# Shaping a nanobody against a fungal CIA30 domain protein

The target is an NADH:ubiquinone oxidoreductase intermediate-associated protein 30 (CIA30) domain-containing protein from Sordariomycetes, possibly one domain of it: MYSTDLVFRLWDPALWIASDDTVRGGRSFSNLTIAPDTATFSGFLDKDSLGGAGFASQRTKGSLDWDLAEWDGLLLSVALSDGKLYTLTVKDVLPENDTDSSLLYERNFTLPAGAGEGVKLSWSGFVPTLRGRTQPDAKPLDTSSIKRLSIMMRSYFGEQEGLFNLTLNSIGAFRSPGTGYA

The starting binder is a 123-residue nanobody: QVQLVESGGGLVQAGGSLRLSCAASESISSFSIMGWFRQAPGPEREFVATIMLDNGRTYYRNSVKGRFTISRDNAKNTVYLQMNNMKPEDTAVYYCAAVPRVPTPTTTYAIYWGQGTQVTVSS

Predicted starting complex, target first:
Amino acid sequence: MYSTDLVFRLWDPALWIASDDTVRGGRSFSNLTIAPDTATFSGFLDKDSLGGAGFASQRTKGSLDWDLAEWDGLLLSVALSDGKLYTLTVKDVLPENDTDSSLLYERNFTLPAGAGEGVKLSWSGFVPTLRGRTQPDAKPLDTSSIKRLSIMMRSYFGEQEGLFNLTLNSIGAFRSPGTGYA
Amino acid sequence: QVQLVESGGGLVQAGGSLRLSCAASESISSFSIMGWFRQAPGPEREFVATIMLDNGRTYYRNSVKGRFTISRDNAKNTVYLQMNNMKPEDTAVYYCAAVPRVPTPTTTYAIYWGQGTQVTVSS
């Protein structure tokens, strides 16, 4: 039996940067602690930041240049979950200035607290947004040109807050065996 | 197995001071974040203060800023909460929390919590 999964080489601290709401006057913060076989996304989410729109996130630097057109979505292997709601985002076009807002595609996920499991995030579950607003008329995500990946913790107006901790074994892609051809 | 033990709770008059301690069973260098939370009667445990153990940066709930101070003593594996000018609204069970820097084979929780210490502020 052959695996149809792909695992990306992402566990390099130089590839990641925090993008927390502190740049907009909030008080939430995140860390991404890289170990040989894991990455730990942790921090503190302040529910009062930005009137309830607070967030903490970690994003890749530069451009990834991933072509995932043959794949059905992203696959997270989770080692340890706190049971909170997280968001994975991707961009297929980067803004000219890194600080500019630009269209992104986001997918929420949650796992029970404790020892983790795999999470399949099909492309169809990613929702286009700009400045926190859904963009129903946005172009489809170009999965042949994934340029940025981020993981985010958001307050959703106080639905969640406080310490957070999610440990990933890996981020990859998945596809169904033998269904890629017609 | 990580254990967090709070101490220093008790009864204090309004305007008074208390100092809480949270002793960790291992070096606090194994944690990225430690903090204090509290729960009055009701379902929610609310944030009080956190400290990032890599750089010492601190964060506070707005209602306690200027009155409460979180600090650490690496040699004693202990984090403190100094509570000054206390108010009846500060009455709660205070919990210490810690976030592991990375999981180890013995890591069982994403966030570790102490058992809590009662703080009561009388008028």

The site lies mostly on the target's β-strands, where hydrophobic Phe29, Phe44, Leu80 and Leu163 sit among polar residues such as Thr33, Asn165 and Thr167. The nanobody meets it with its framework and all three binding loops, CDR1 to CDR3. Numbering is sequential along each chain and follows no antibody scheme.

All structures and binding changes here come from a computer model's assessment of predicted interfaces, not from measurement. Each variant makes substitutions in the baseline, the best binder so far.

## 1. Ile33 to Val and Ala110 to Pro

In CDR1, Ile33 rests against target Phe29, Gly43 and Leu163. In CDR3, Ala110 contacts target Leu80, Asp82 and Asn165, its backbone hydrogen-bonding to the last. What happens when the first shrinks and the second stiffens?

Computed binding goes down sharply. The binder cannot be placed reliably, so no contacts explain the loss or single out either substitution.

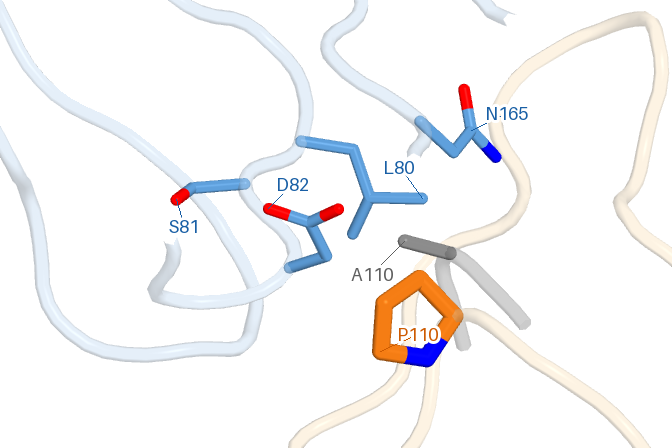
Ala110 to Pro beside target Leu80, Asp82 and Asn165, with the old side chain gray, the new one orange and target residues blue. These views use one predicted model apiece and draw its polar contacts as dashes; the description keeps to bonds found in a majority of the models.

## 2. Val99 to Tyr and Tyr109 to Phe

Within CDR3, Val99 lies against target Leu163 and Asn165, while Tyr109 grazes target Leu80. How does adding a ring at one and removing a hydroxyl at the other fare?

The pair is predicted to be strongly deleterious, leaving no dependable model of the complex. Tyrosine may be too large for valine's space, though it is not tested alone.

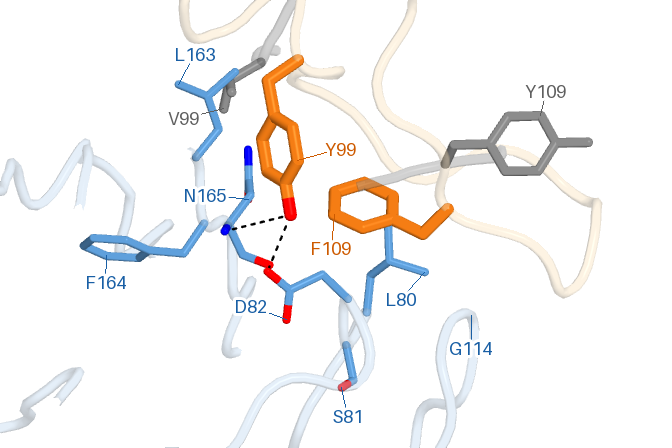
Val99 to Tyr and Tyr109 to Phe near target Leu80, Leu163 and Asn165.

## 3. Tyr59 to His and Arg101 to Tyr

Tyr59 in CDR2 leans on target Phe29, and Arg101 in CDR3 brushes target Thr33 and Thr40. What do histidine and tyrosine bring?

They bring a large predicted loss, and the binder's position becomes uncertain. Poorer cover for target Phe29 or an awkward ring at binder position 101 could be responsible.

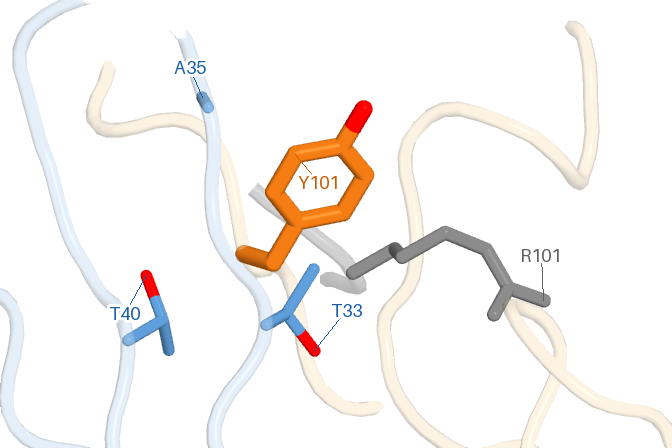
Arg101 to Tyr beside target Thr33, Ala35 and Thr40.

## 4. Met52 to Asn and Ala110 to Leu

Met52 in CDR2 touches target Phe29, while Ala110 sits against target Leu80, Asp82 and Asn165. What comes of making the first polar and the second bulkier?

The combination is expected to hurt. Asn52 keeps the Phe29 contact and hydrogen-bonds to target Asn31, and binder Ser32 gains bonds to target Asn31 and Ser42. Leu110 retains the backbone bond to Asn165 but no longer nestles against it. Binder Tyr60 loses its bond to target Arg27, and binder Pro103 leaves target Thr167. Leucine's bulk may shift the binder enough to outweigh the new bonds.

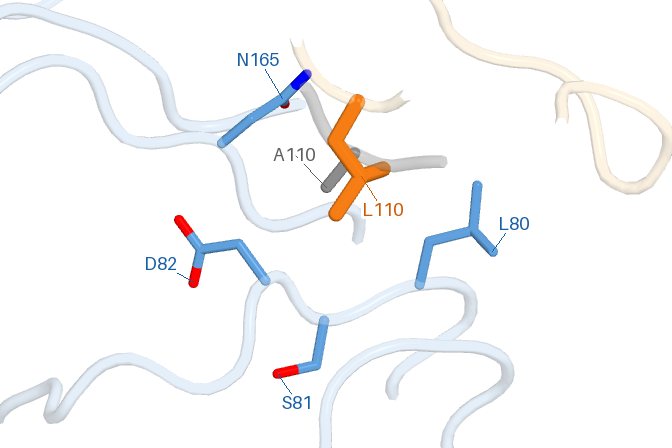
Ala110 to Leu beside target Leu80, Asp82 and Asn165.

## 5. Val102 to Gly

Val102 in CDR3 rests on target Thr33. Does removing its side chain matter?

Computed binding goes down. Gly102 loses that contact and only skims target Thr40 and Thr167. Valine probably supplies useful nonpolar surface, and glycine may also loosen the loop.

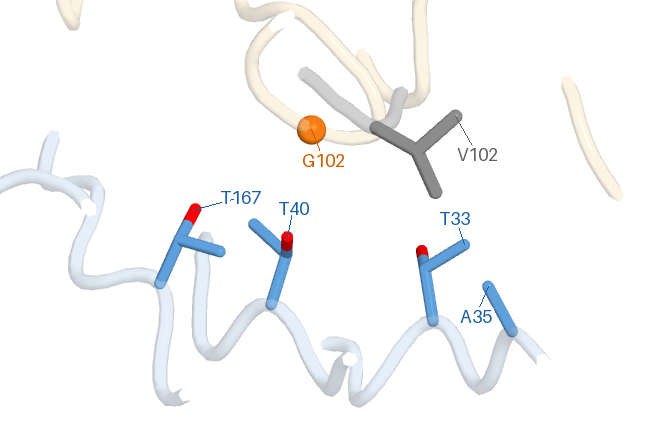
Val102 to Gly near target Thr33, Thr40 and Thr167.

## 6. Ala110 to Asn and Ile111 to Leu

Ala110 meets target Leu80, Asp82 and Asn165, and its CDR3 neighbor Ile111 meets target Leu163. How do an amide and a differently branched chain compare?

They are expected to hurt badly, and no trustworthy arrangement emerges. Either new shape might disturb the fit, but their effects cannot be separated.

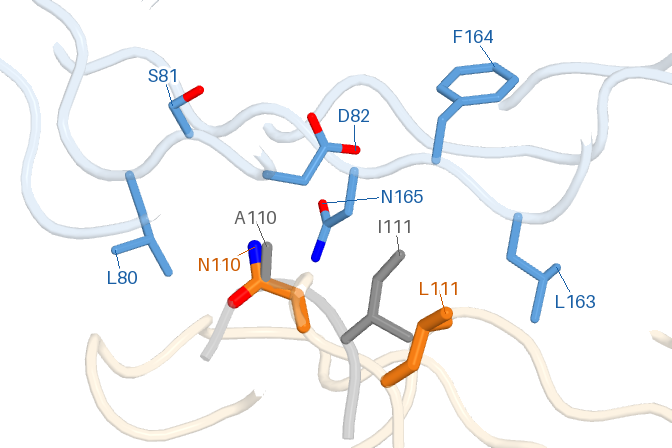
Ala110 to Asn and Ile111 to Leu near target Leu80, Asp82, Leu163 and Asn165.

## 7. Met52 to Asn and Tyr109 to Glu

Met52 contacts target Phe29, and Tyr109 just reaches target Leu80. What if asparagine at 52 comes with an acidic residue at 109?

The result is a predicted gain, and both substitutions enter the baseline. Asn52 stays against Phe29 and hydrogen-bonds to target Asn31, as does binder Asp54. Target Ser42 gains a bond from binder Ser32 and contact with binder Ile33. Glu109 remains marginal, so the polar network seems the likelier cause, though neither substitution is isolated.

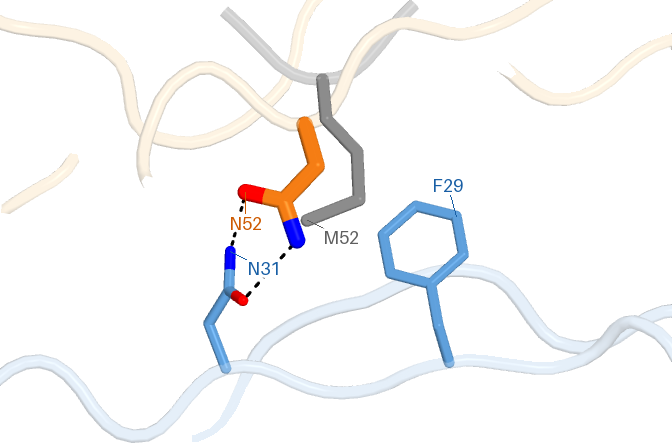
Met52 to Asn beside target Phe29 and Asn31.

## 8. Ser32 to Ala and Arg101 to Phe

Ser32 in CDR1 hydrogen-bonds to target Ser42. Arg101 now lies on target Thr33, with a backbone bond to target Thr40. What follows when both become nonpolar?

A large predicted loss follows, with no reliable placement of the binder. Alanine lacks serine's bonding hydroxyl, and phenylalanine may fit poorly beside the threonines; either could contribute.

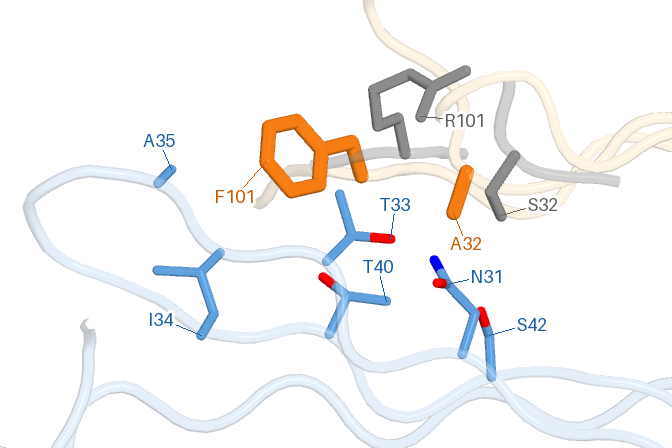
Ser32 to Ala and Arg101 to Phe near target Thr33, Thr40 and Ser42.

## 9. Arg101 to Ala and Ala110 to Pro

Arg101 engages target Thr33 and Thr40, while Ala110 engages target Leu80, Asp82 and Asn165. How does trimming the arginine work alongside proline?

Computed binding goes up, and both are carried forward. Ala101 makes only glancing contact with the threonines, and Pro110 preserves alanine's interactions, so contacts alone do not explain the gain. Shedding a long, flexible side chain or restraining the loop may help in this background.

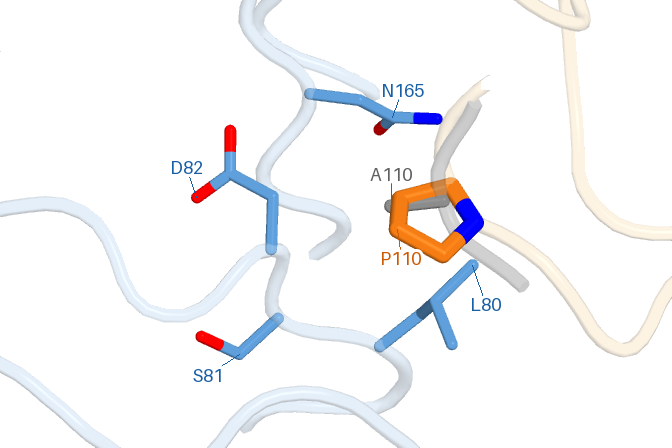
Ala110 to Pro among target Leu80, Ser81, Asp82 and Asn165.

## 10. Ala101 to Tyr and Ile111 to Thr

Ala101 lightly touches target Thr33 and Thr40, and Ile111 sits against target Leu163. What is the effect of enlarging one and making the other polar?

This variant is predicted to be highly deleterious, and its binding geometry is unresolved. Threonine would offer Leu163 less hydrophobic surface. A ring at 101 again accompanies a loss, though always with another substitution.

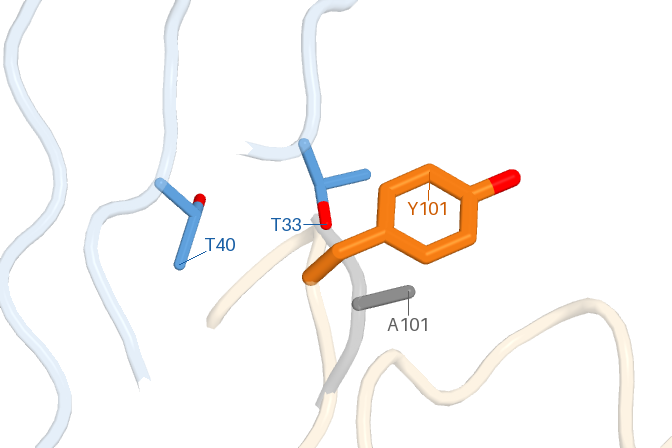
Ala101 to Tyr beside target Thr33 and Thr40.

## 11. Ile33 to Val

Ile33 currently contacts target Phe29, Ser42 and Gly43. What does shortening it by one carbon do?

The substitution is predicted to be beneficial and joins the baseline. Val33 keeps Phe29 and Gly43 and trades Ser42 for target Leu163, while binder Tyr59 reaches target Thr22. The smaller side chain may let the surfaces settle together. Both substitutions from variant 1 are now present, which suggests that their effect depends on the changes at binder positions 52, 101 or 109.

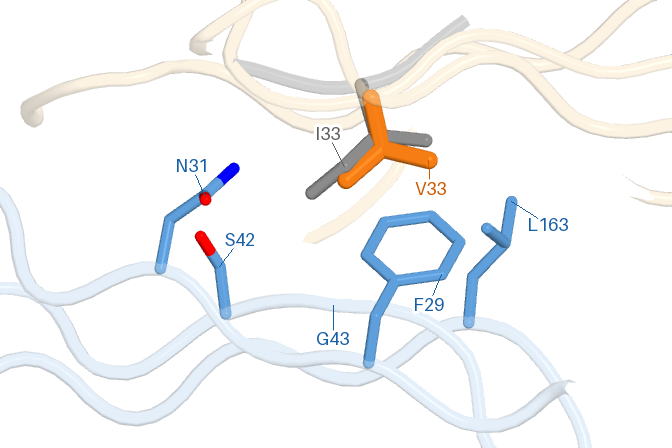
Ile33 to Val among target Phe29, Ser42, Gly43 and Leu163.

## 12. Thr108 to Tyr and Pro110 to Gln

Thr108 in CDR3 grazes target Leu80, and Pro110 fits against target Leu80, Asp82 and Asn165. How do longer side chains fare?

They produce a predicted loss. Tyr108 stays peripheral. Gln110 adds a hydrogen bond to the backbone of target Ser81 but, like leucine earlier, keeps only its backbone bond to Asn165. A snug fit there may be worth more than the added bond.

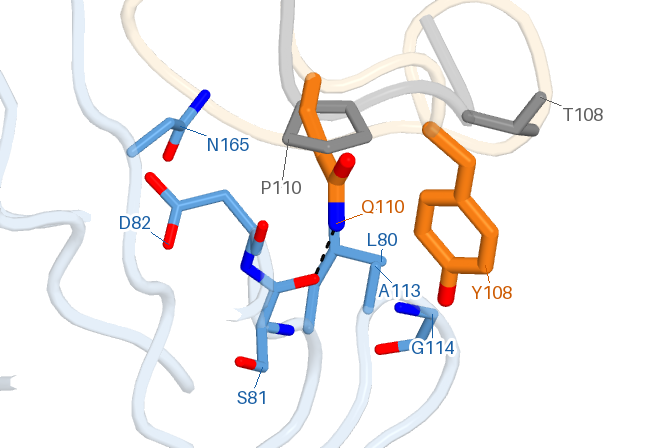
Thr108 to Tyr and Pro110 to Gln near target Leu80, Ser81, Asp82 and Asn165.

## 13. Asp54 to Thr and Glu109 to Val

Asp54 in CDR2 now rests against target Asn31, and Glu109 skims target Leu80. Does removing both negative charges make a difference?

The pair is predicted to be neutral, so the baseline stands. Thr54 hydrogen-bonds to Asn31, Val109 stays marginal, and binder Pro103 gains contact with target Thr40 and Leu80. Neither charge appears essential.

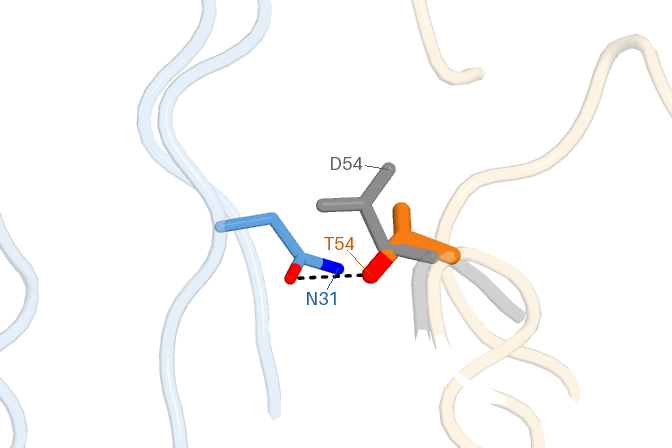
Asp54 to Thr beside target Asn31.

## 14. Thr108 to Gly and Pro110 to Thr

Thr108 has little contact beyond a brush with target Leu80, whereas Pro110 lies against target Leu80, Asp82 and Asn165. What do glycine and threonine change?

Computed binding stays about level, and neither is kept. Gly108 remains peripheral, and compact Thr110 reproduces proline's contacts, which may explain the tolerance. Nearby contacts reshuffle: binder Ala101 replaces Val102 against target Thr33, and binder Pro103 moves from target Thr167 to Thr40 and Leu80.

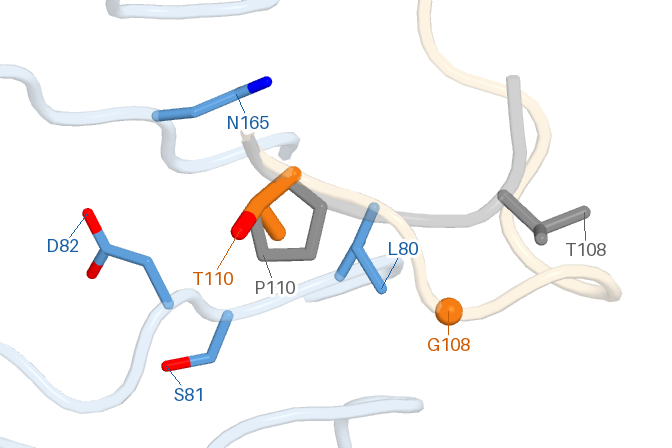
Thr108 to Gly and Pro110 to Thr near target Leu80, Asp82 and Asn165.

## 15. Ser32 to His and Tyr59 to Pro

Ser32 hydrogen-bonds to target Ser42 and, through its backbone, target Asn31. Tyr59 spans target Thr22, Arg27 and Phe29. What happens with histidine and proline in their places?

Computed binding drops steeply. His32 touches Asn31 but makes neither bond, and binder Asn52 loses its own bond to Asn31. Pro59 exchanges Thr22 for target Phe44. The disrupted polar network is a plausible cause, though proline may also strain the backbone.

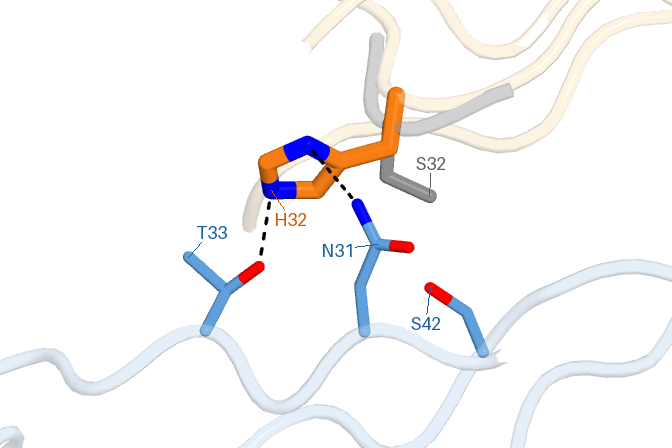
Ser32 to His beside target Asn31, Thr33 and Ser42.

## 16. Ser32 to Lys

Ser32 links target Asn31 and Ser42 through hydrogen bonds. What does a long, positively charged replacement do alone?

It is expected to hurt severely. Lys32 gives up both bonds and lies against target Thr33. Binder Asn52 loses its bond to Asn31, while binder Phe37 and Thr50 part from target Phe44 and Phe29, respectively. This lone substitution suggests that the small serine helps seat the wider interface.

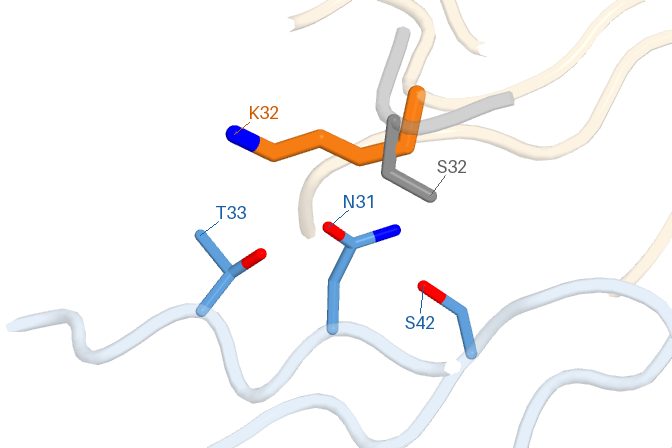
Ser32 to Lys near target Asn31, Thr33 and Ser42.

## 17. Val33 to Trp

Val33 sits among target Phe29, Gly43 and Leu163. How does this patch take a much larger hydrophobic residue?

The predicted loss is large, and the complex cannot be modelled with confidence. With valine also favored over isoleucine, limited space is the likely reason.

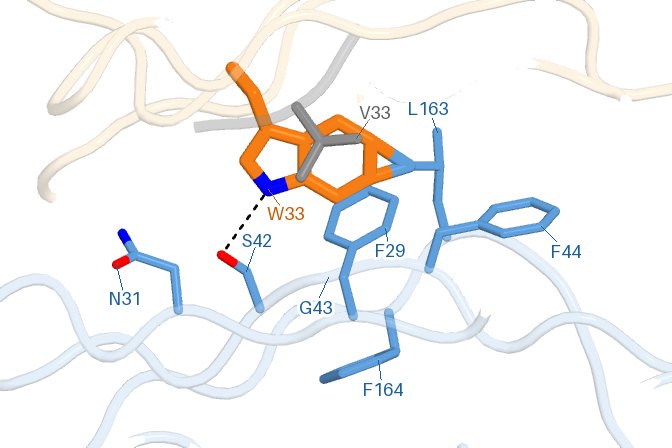
Val33 to Trp among target Phe29, Gly43, Phe44 and Leu163.

## 18. Ser32 to Phe and Tyr59 to Phe

Ser32 bonds to target Asn31 and Ser42, and Tyr59 contacts target Thr22, Arg27 and Phe29. What if both become phenylalanine?

The pair is predicted to be strongly deleterious. Phe32 spreads over target Phe29, Ser30, Asn31, Ser42 and Gly43 without serine's bonds, and Phe59 loses Thr22. Binder Val33, Phe37 and Thr50 lose some contact, and binder Lys65 nears the similarly charged target Arg27. Broader contact at 32 apparently cannot offset these disruptions, though either substitution may contribute.

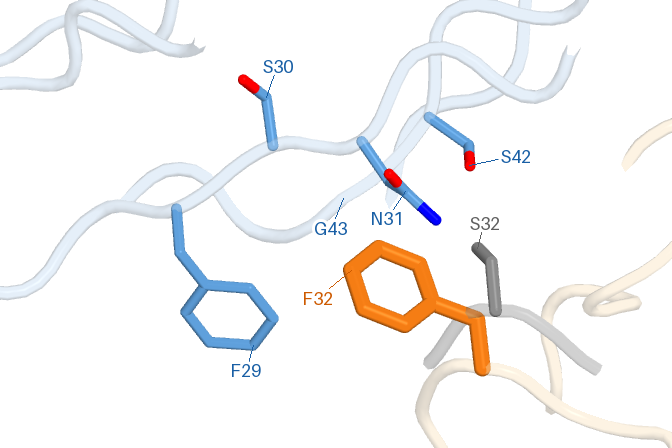
Ser32 to Phe among target Phe29, Asn31, Ser42 and Gly43.

## The resulting design

Variant 11 is the best overall, with a large predicted gain over the start. It carries Ile33 to Val, Met52 to Asn, Arg101 to Ala, Tyr109 to Glu and Ala110 to Pro. Its interface is modelled confidently, although binder Glu44 lies near the like-charged target Glu161.

Its sequence is: QVQLVESGGGLVQAGGSLRLSCAASESISSFSVMGWFRQAPGPEREFVATINLDNGRTYYRNSVKGRFTISRDNAKNTVYLQMNNMKPEDTAVYYCAAVPAVPTPTTTEPIYWGQGTQVTVSS

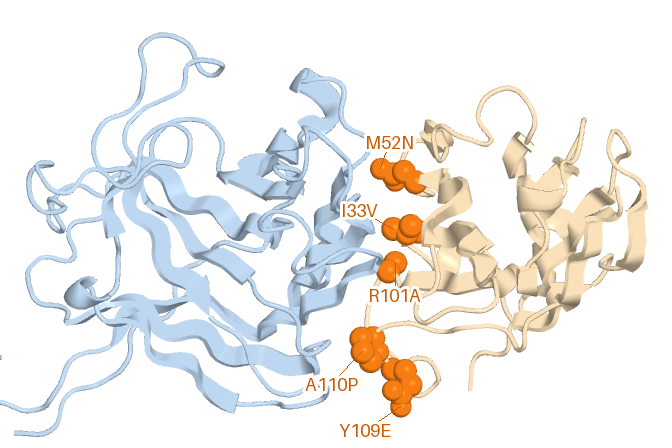
The whole final complex, with the target pale blue, the binder pale orange and side chains that differ from the start as orange spheres.

## What this target wants from a binder

The predictions favor close hydrophobic cover of target Phe29, Phe44 and Leu163, supplied by binder Val33, Phe37, Phe47, Thr50, Tyr59, Val99 and Ile111. Position 33 does best with a small branched side chain, and 102 prefers valine to glycine.

They also favor small polar residues facing target Asn31 and Ser42, especially binder Ser32, supported by Asn52. In the framework, Tyr60 and Asn62 hydrogen-bond to target Arg27. Binder position 110 appears to suit a compact residue, such as proline or threonine, that sits against target Asn165 while keeping the backbone bond. Positions 54, 108 and 109 seem more tolerant.

The clearest things to avoid are bulk at binder positions 32 and 33 and glycine at 102. Rings at 99 or 101, longer side chains at 110, and replacements of Tyr59 or Ile111 also accompany predicted losses, but only paired substitutions test them. Context matters too: a pair expected to hurt in one background can belong to the best design in another.